# Mutations in a minibinder designed against ribosomal silencing factor RsfS

The target was ribosomal silencing factor RsfS from Mycoplasmatota.

Target sequence: MKKIEVVVEALESVNLSDIEIYDMREKSPFFDYLVISSATSDRQLQAAISHITDDLAKHNFPHPRVEGKNSNSWVLIDTKDIVVNVFTKEEREYYDLEKMLVEIRKVEMNEIK

Starting minibinder: MSEEEERILAGKPPIIRGLARRGRDNPEAAEELIEEFSDFFDRRLEEVRRRRRRRRRRGGRRR

Predicted starting complex, target first:
């Protein structure tokens, strides 16, 4: 199973919403994909960390690094080639990171399956 | 990460912190990308704060 499939399924399993995947390969030499998703609560945001970590381990992928682990509004889960951002909805709207990425190709879900 | 690096990165958005940690082996590319994200976030935050101040204060500013 591809790592990106594992990540997306983990996010869906904790009911995160508005999952968008940006192909960063032409923009960044450090990682391939940037994922943005929304949580409705800090509990759901923390659940995303646990579920991604567990699902990566089940598929023999390395343990990710987490930035903002104690945050209640924005965490980053760094799996090396995939960087996952989980925001509360308010924090996502406030930063509007998608506007920075408007020129970057979005990966369609049917490309992942 | 060194204690000094942690202080410098304190309060930065998680993606900025992540790029700083990842970019040690390619500092020029990391610096460029960090600046792009940082500049965007700084402009975005200031615009949001300024719009909220202007909408509320502009209606009564002349008073």
């Amino acid at each position: 199973m591809k790592k990106i499939e594992v990540v997306v399924e983990a996010l869906e399993s904790v009911n995160l919403s508005d999952i968008e995947i940006y192909d960063m390969r032409e923009k960044s030499p450090f990682f391939d994909y940037l994922v943005i998703s929304s949580a409705t609560s800090d509990r759901q945001l923390q659940a995303a960390i646990s579920h991604i970590t567990d699902d990566l381990a089940k598929h023999n992928f390395p343990h990710p690094r987490v930035e903002g682990k104690n945050s209640n509004s924005w965490v980053l889960i760094d799996t090396k080639d995939i960087v996952v951002n989980v925001f509360t909805k308010e924090e996502r709207e406030y930063y509007d990171l998608e506007k920075m990425l408007v020129e970057i190709r979005k990966v369609e879900m049917n490309e992942i399956k | 990460m060194s204690e000094e690096e942690e202080r410098i990165l304190a309060g930065k958005p998680p993606i900025i912190r992540g790029l700083a940690r990842r970019g040690r082996d390619n500092p020029e590319a990391a610096e460029e990308l960090i600046e792009e994200f940082s500049d965007f976030f700084d402009r975005r935050l200031e615009e949001v704060r300024r719009r909220r101040r202007r909408r509320r204060r502009r209606g009564g500013r002349r008073r």

All structures and changes in binding were predicted by computation, and none was checked experimentally.

## Pro13 to Ser and Arg17 to Ile

Binder Pro13, in a loop, rested on target Trp74, while Arg17, in the binder's second helix, formed a salt bridge with target Glu67. Mutating both was predicted to impair binding, and the starting design remained the template. The candidate could not be placed reliably on the target. Losing either the ring contact or the charge pair may have been responsible.

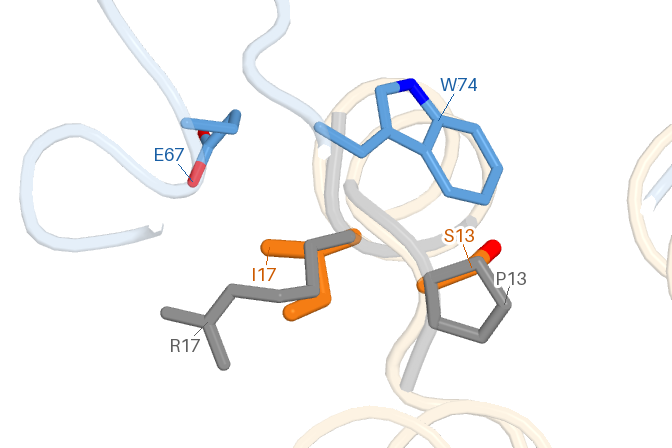
Pro13 to Ser and Arg17 to Ile near target Glu67 and Trp74, with old side chains in gray, new ones in orange and target residues in blue. Only one of the repeated predictions is pictured each time, with dashes for its possible hydrogen bonds; the text counts only contacts that most of the models share.

## Arg17 to Glu and Arg22 to Thr

Besides Arg17, this candidate altered second-helix Arg22, which paired with target Asp78 and hydrogen-bonded to the backbone of target Phe30 and Lys80. Predicted binding was far weaker, with no dependable binding geometry. Glu17 would face the like charge of target Glu67, and threonine is probably too short to reach arginine's partners.

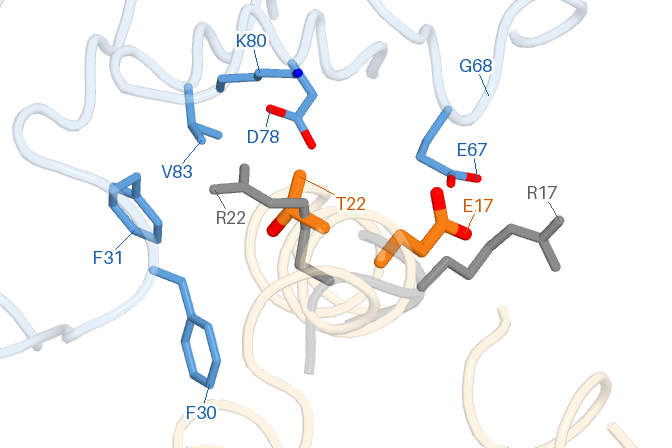
Arg17 to Glu and Arg22 to Thr, overlaid on the template's pose near target Phe30, Glu67, Asp78 and Lys80.

## Arg22 to Ala and Leu45 to Ile

Arg22 held its polar network around target Asp78, and Leu45, in the binder's third helix, lay against target Tyr94. The mutations were computed to be unfavorable, and the candidate's position was uncertain. Alanine offers no side-chain hydrogen bonds, a plausible cause, although isoleucine also suits a helix less well than leucine.

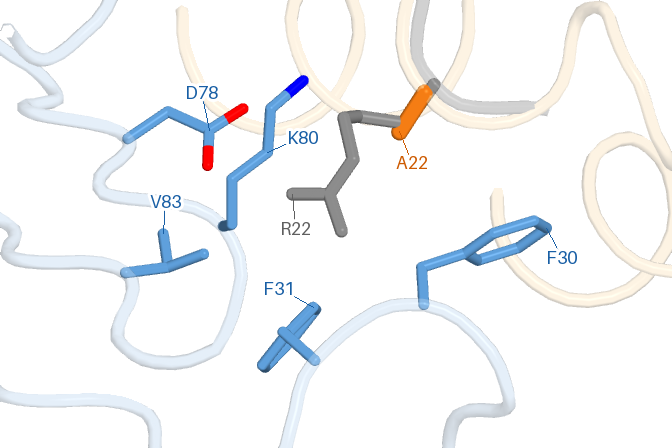
Arg22 to Ala beside target Phe30, Asp78 and Lys80.

## Pro14 to Leu and Phe41 to Trp

Pro14, at the start of the second helix, touched target Glu67 and Trp74. Third-helix Phe41 sat among target Trp74, Tyr95 and Leu97. The pair was predicted to diminish binding sharply, and no reliable complex emerged. Tryptophan may have crowded this hydrophobic site, or removing proline may have loosened the start of the helix.

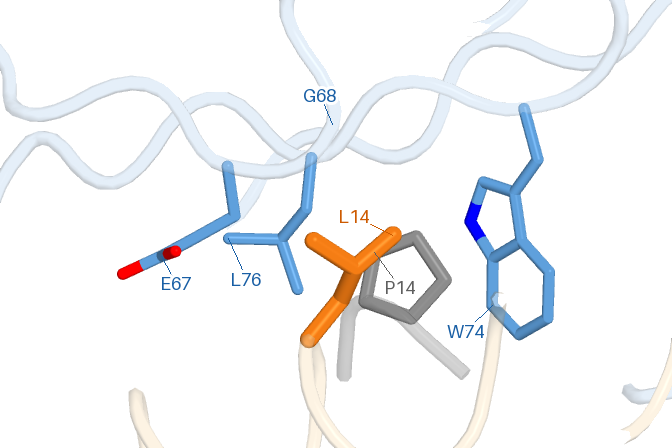
Pro14 to Leu beside target Glu67, Trp74 and Leu76.

## Pro14 to Val and Glu36 to Ala

Pro14 lay on target Glu67 and Trp74, and third-helix Glu36 made a salt bridge with Lys27 in a target loop. This candidate had much weaker predicted binding and no well-defined placement. It gave up both a rigid ring and a charge pair, and their contributions could not be separated.

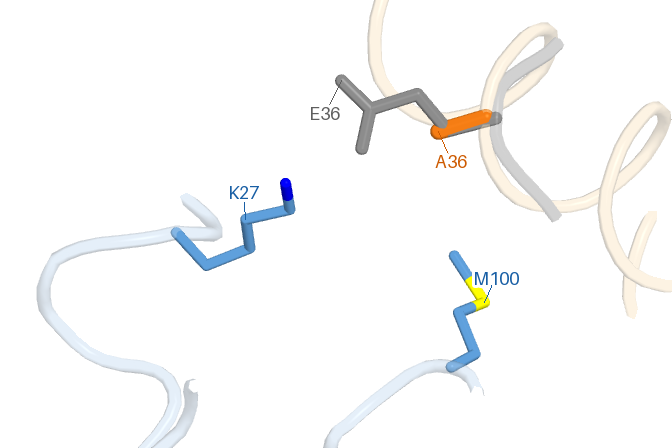
Glu36 to Ala, overlaid on the template's pose near target Lys27 and Met100.

## Gly18 to Ala and Arg21 to Tyr

In the second helix, Gly18 only grazed target Glu67. Arg21 formed a salt bridge with that glutamate but also lay close to the positive charge of target Arg65. The mutations were predicted to improve binding, and the candidate became the template.

Ala18 and Pro14 both gained contact with target Leu76, while Tyr21 lay against target Arg65. Arg22 lost its packing on target Asp78 but kept the salt bridge. Alanine probably steadied the helix and filled a small gap, and tyrosine may have relieved charge repulsion.

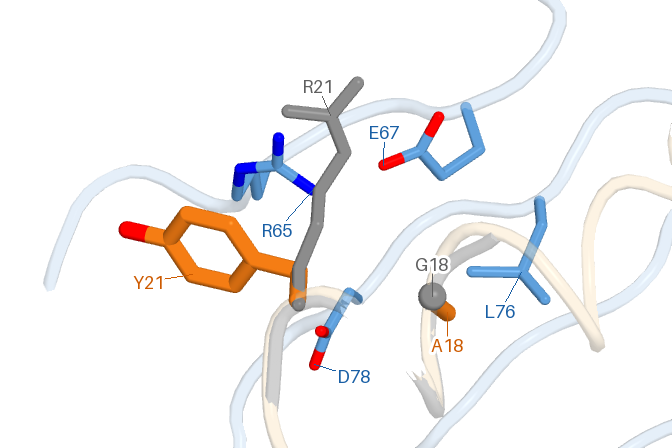
Gly18 to Ala and Arg21 to Tyr near target Arg65, Glu67 and Leu76.

## Tyr21 to Arg and Arg22 to Gln

In the new template, Tyr21 contacted target Arg65, and Arg22 bridged target Asp78 and the backbone of Phe30 and Lys80. Predicted binding was essentially unchanged by the mutations, so the template was retained.

Arg21 regained both its salt bridge to target Glu67 and its repulsive neighbor, Arg65. Gln22 hydrogen-bonded to target Asp78 and the Lys80 backbone, and binder Leu19 reached target Phe31. A neutral amide thus appeared able to do much of arginine's work at position 22, although opposing effects may have canceled.

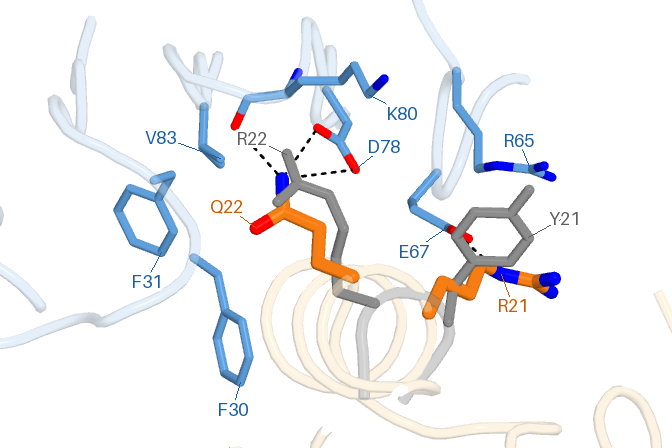
Tyr21 to Arg and Arg22 to Gln near target Phe30, Arg65, Glu67, Asp78 and Lys80.

## Ala30 to Leu and Phe41 to Val

In the third helix, Ala30 touched target Phe30, and Phe41 contacted target Trp74, Tyr95 and Leu97. The combination was computed to be highly unfavorable and gave no trustworthy model of the complex. Valine would probably leave a cavity in place of the ring, while leucine might not fit where alanine had.

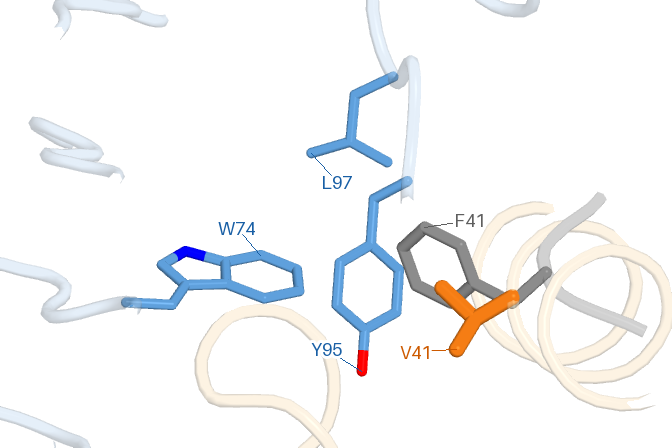
Phe41 to Val among target Trp74, Tyr95 and Leu97.

## Pro14 to Phe and Tyr21 to Arg

Pro14 now contacted target Glu67, Trp74 and Leu76, and Tyr21 rested on target Arg65. Mutating them was predicted to impair binding severely, leaving the binder's placement unresolved. Because arginine had been accommodated at position 21 before, the bulky replacement for proline was the likelier cause.

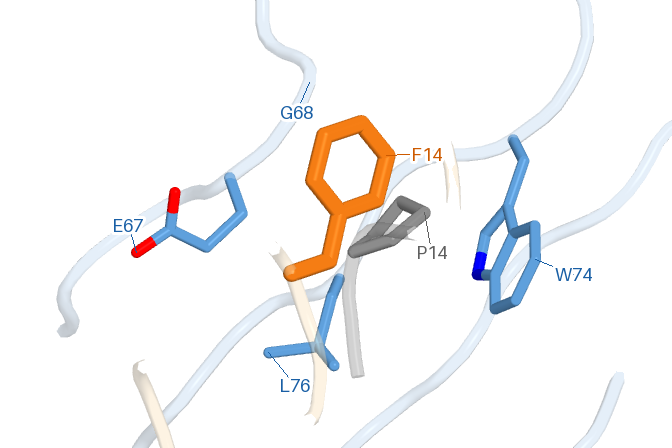
Pro14 to Phe beside target Glu67, Trp74 and Leu76.

## Tyr21 to Trp and Phe40 to Val

Tyr21 lay on target Arg65, while third-helix Phe40 spanned target Asp96, Leu97, Lys99 and Met100. Predicted binding was weaker for this candidate.

Trp21 kept the Arg65 contact, but Val40 reached only Met100. Binder Arg44 also lost its packing on target Tyr95 and Asp96, and Arg22 its hydrogen bond to the target Phe30 backbone. The reduced coverage around position 40 seemed the more likely explanation.

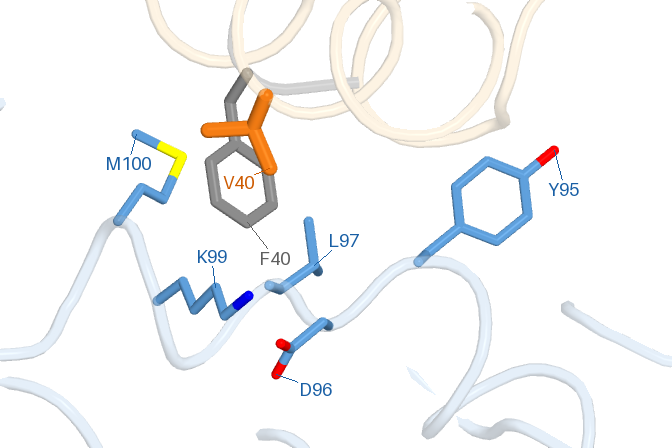
Phe40 to Val near target Asp96, Leu97, Lys99 and Met100.

## Pro14 to Tyr and Ala18 to Lys

Pro14 and Ala18 both contacted target Leu76, with the proline also touching Glu67 and Trp74. The mutations were predicted to diminish binding greatly, and no credible arrangement was found. Both added bulk where the helix closely approached the target's strands, and lysine would bring a charge up to a hydrophobic side chain.

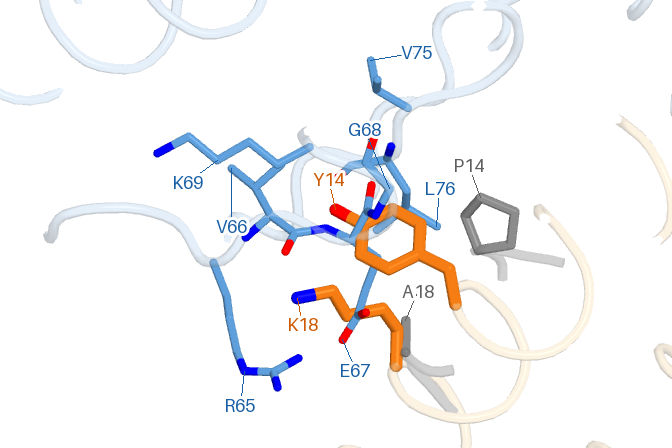
Pro14 to Tyr and Ala18 to Lys, overlaid on the template's pose near target Arg65, Glu67 and Leu76.

## Gly23 to Ser and Phe37 to Ile

Second-helix Gly23 made only marginal contact with target Phe30, whereas third-helix Phe37 lay against target Leu97 and Met100. This pair was computed to be unfavorable.

Ser23 made no consistent contact, and Ile37 kept only Met100. Binder Glu36 gained contact with target Met100, but Leu33 lost target Ser28. Isoleucine probably covered the hydrophobic patch less fully than the aromatic ring, though serine may also have contributed.

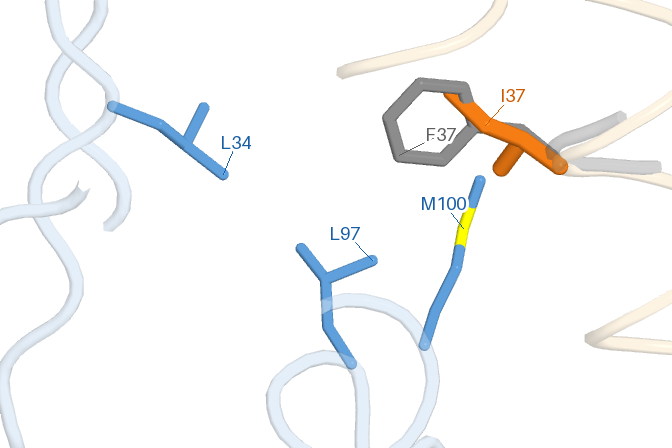
Phe37 to Ile near target Leu34, Leu97 and Met100.

## Phe37 to Ala and Phe40 to Glu

These two binder rings together covered target Leu97 and Met100, and Phe40 also touched Asp96 and Lys99. Predicted binding was far weaker without them, and the complex was poorly defined. The mutations likely stripped away hydrophobic packing while placing a negative charge near target Asp96.

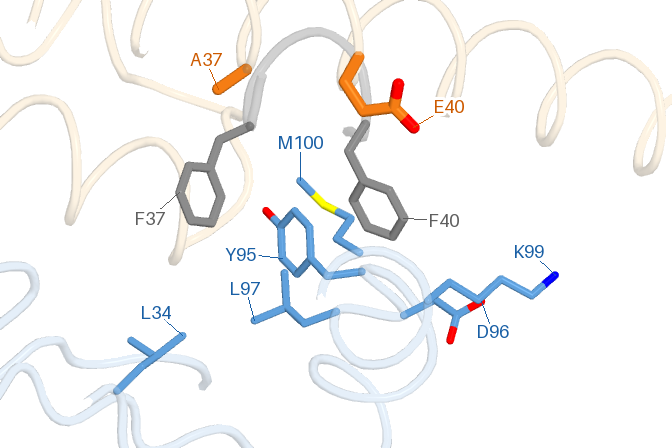
Phe37 to Ala and Phe40 to Glu near target Asp96, Leu97, Lys99 and Met100.

## Pro14 to Glu and Ala18 to Leu

Pro14 touched target Glu67, Trp74 and Leu76, the last shared with Ala18. The candidate was predicted to impair binding.

Glu14 kept proline's partners and added target Gly68, and Leu18 extended from target Leu76 to Phe31, Asp78 and Val83. Binder Phe41, however, lost target Trp74. The broader contacts did not explain the outcome. Possible costs included repulsion from target Glu67, the loss of proline's rigidity and crowding by leucine.

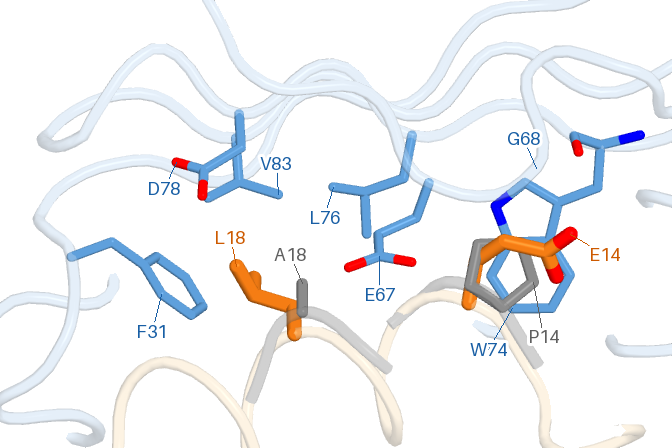
Pro14 to Glu and Ala18 to Leu near target Phe31, Glu67, Trp74, Leu76, Asp78 and Val83.

## Arg22 to Gln and Phe40 to Tyr

Arg22 was anchored to target Asp78 and the backbone of Phe30 and Lys80, while Phe40 covered target Asp96, Leu97, Lys99 and Met100. The mutations were predicted to boost binding, and both were carried into the next template.

Gln22 again hydrogen-bonded to target Asp78 and the Lys80 backbone. Tyr40 kept most of the ring's packing and added hydrogen bonds to the backbone of target Tyr95 and Asp96. Binder Leu19 gained target Phe31, while Asn26 lost target Phe30 and Arg44 lost target Asp96. The tyrosine hydroxyl was a plausible source of the gain, but neither mutation was tested alone.

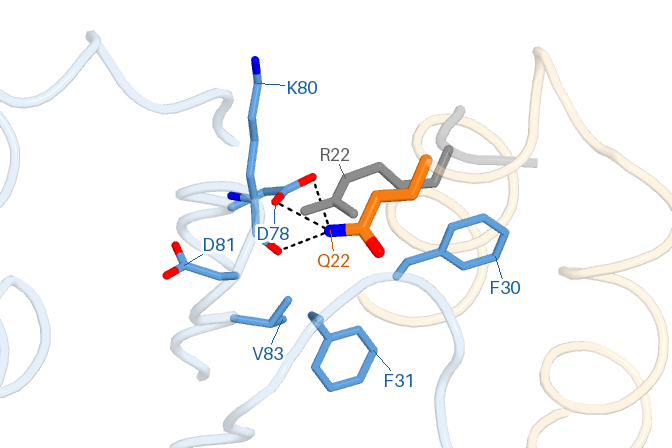
Arg22 to Gln beside target Phe30, Phe31, Asp78 and Lys80.

## Leu19 to Ile and Leu45 to Ala

Second-helix Leu19 touched target Phe31, and Leu45 by now only brushed target Tyr94. The pair was computed to be favorable, and this candidate replaced the template.

Ile19 contacted target Phe30 instead of Phe31, Ala45 remained peripheral, and binder Arg44 came near the like charge of target Lys99. These shifts offered no clear explanation, although isoleucine may have fitted the aromatic loop better.

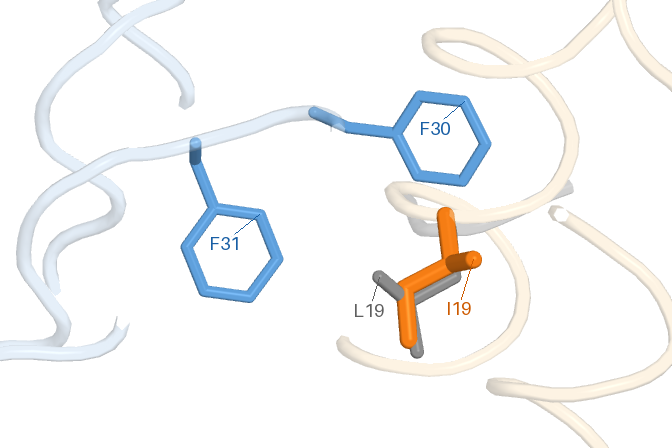
Leu19 to Ile beside target Phe30 and Phe31.

## The resulting design

That candidate was the best overall, with far stronger predicted binding than the starting design and a confidently modeled interface. It carried Gly18 to Ala, Leu19 to Ile, Arg21 to Tyr, Arg22 to Gln, Phe40 to Tyr and Leu45 to Ala.

Final sequence: MSEEEERILAGKPPIIRAIAYQGRDNPEAAEELIEEFSDYFDRRAEEVRRRRRRRRRRGGRRR

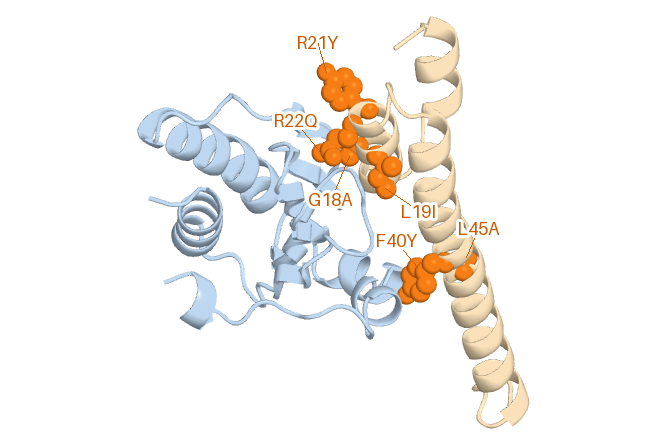
The final complex, with the target in pale blue, the binder in pale orange and the mutated side chains as orange spheres.

## What the predictions favor on RsfS

Because mutations came in pairs, preferences at single positions were inferred. Against the target strands bearing Trp74 and Leu76, the predictions favored binder Pro13, Pro14, Ile15 and a small Ala18. Arg17 supplied a positive partner for target Glu67, and Tyr21 a neutral ring beside target Arg65. Position 22 suited a long hydrogen-bond donor, glutamine or arginine, that could reach target Asp78 and the Lys80 backbone. Hydrophobic Ile19, Ala29 and Ala30 covered target Phe30.

Around target Tyr95, Leu97 and Met100, the predictions favored aromatic binder residues: Phe37, Phe41 and Tyr40, which also hydrogen-bonded to the target backbone. At the edges, binder Glu36 and Glu47 paired with target Lys27 and Lys99, respectively, and Arg44 bonded to the backbone of target Glu93 and Tyr94. Position 45 appeared to need no bulk.

The predictions argued against replacing binder Pro14 or Arg17, enlarging Ala18, placing short side chains at position 22, removing the ring at 37, 40 or 41, enlarging Phe41 to tryptophan, and facing target Glu67 or Asp96 with acidic residues.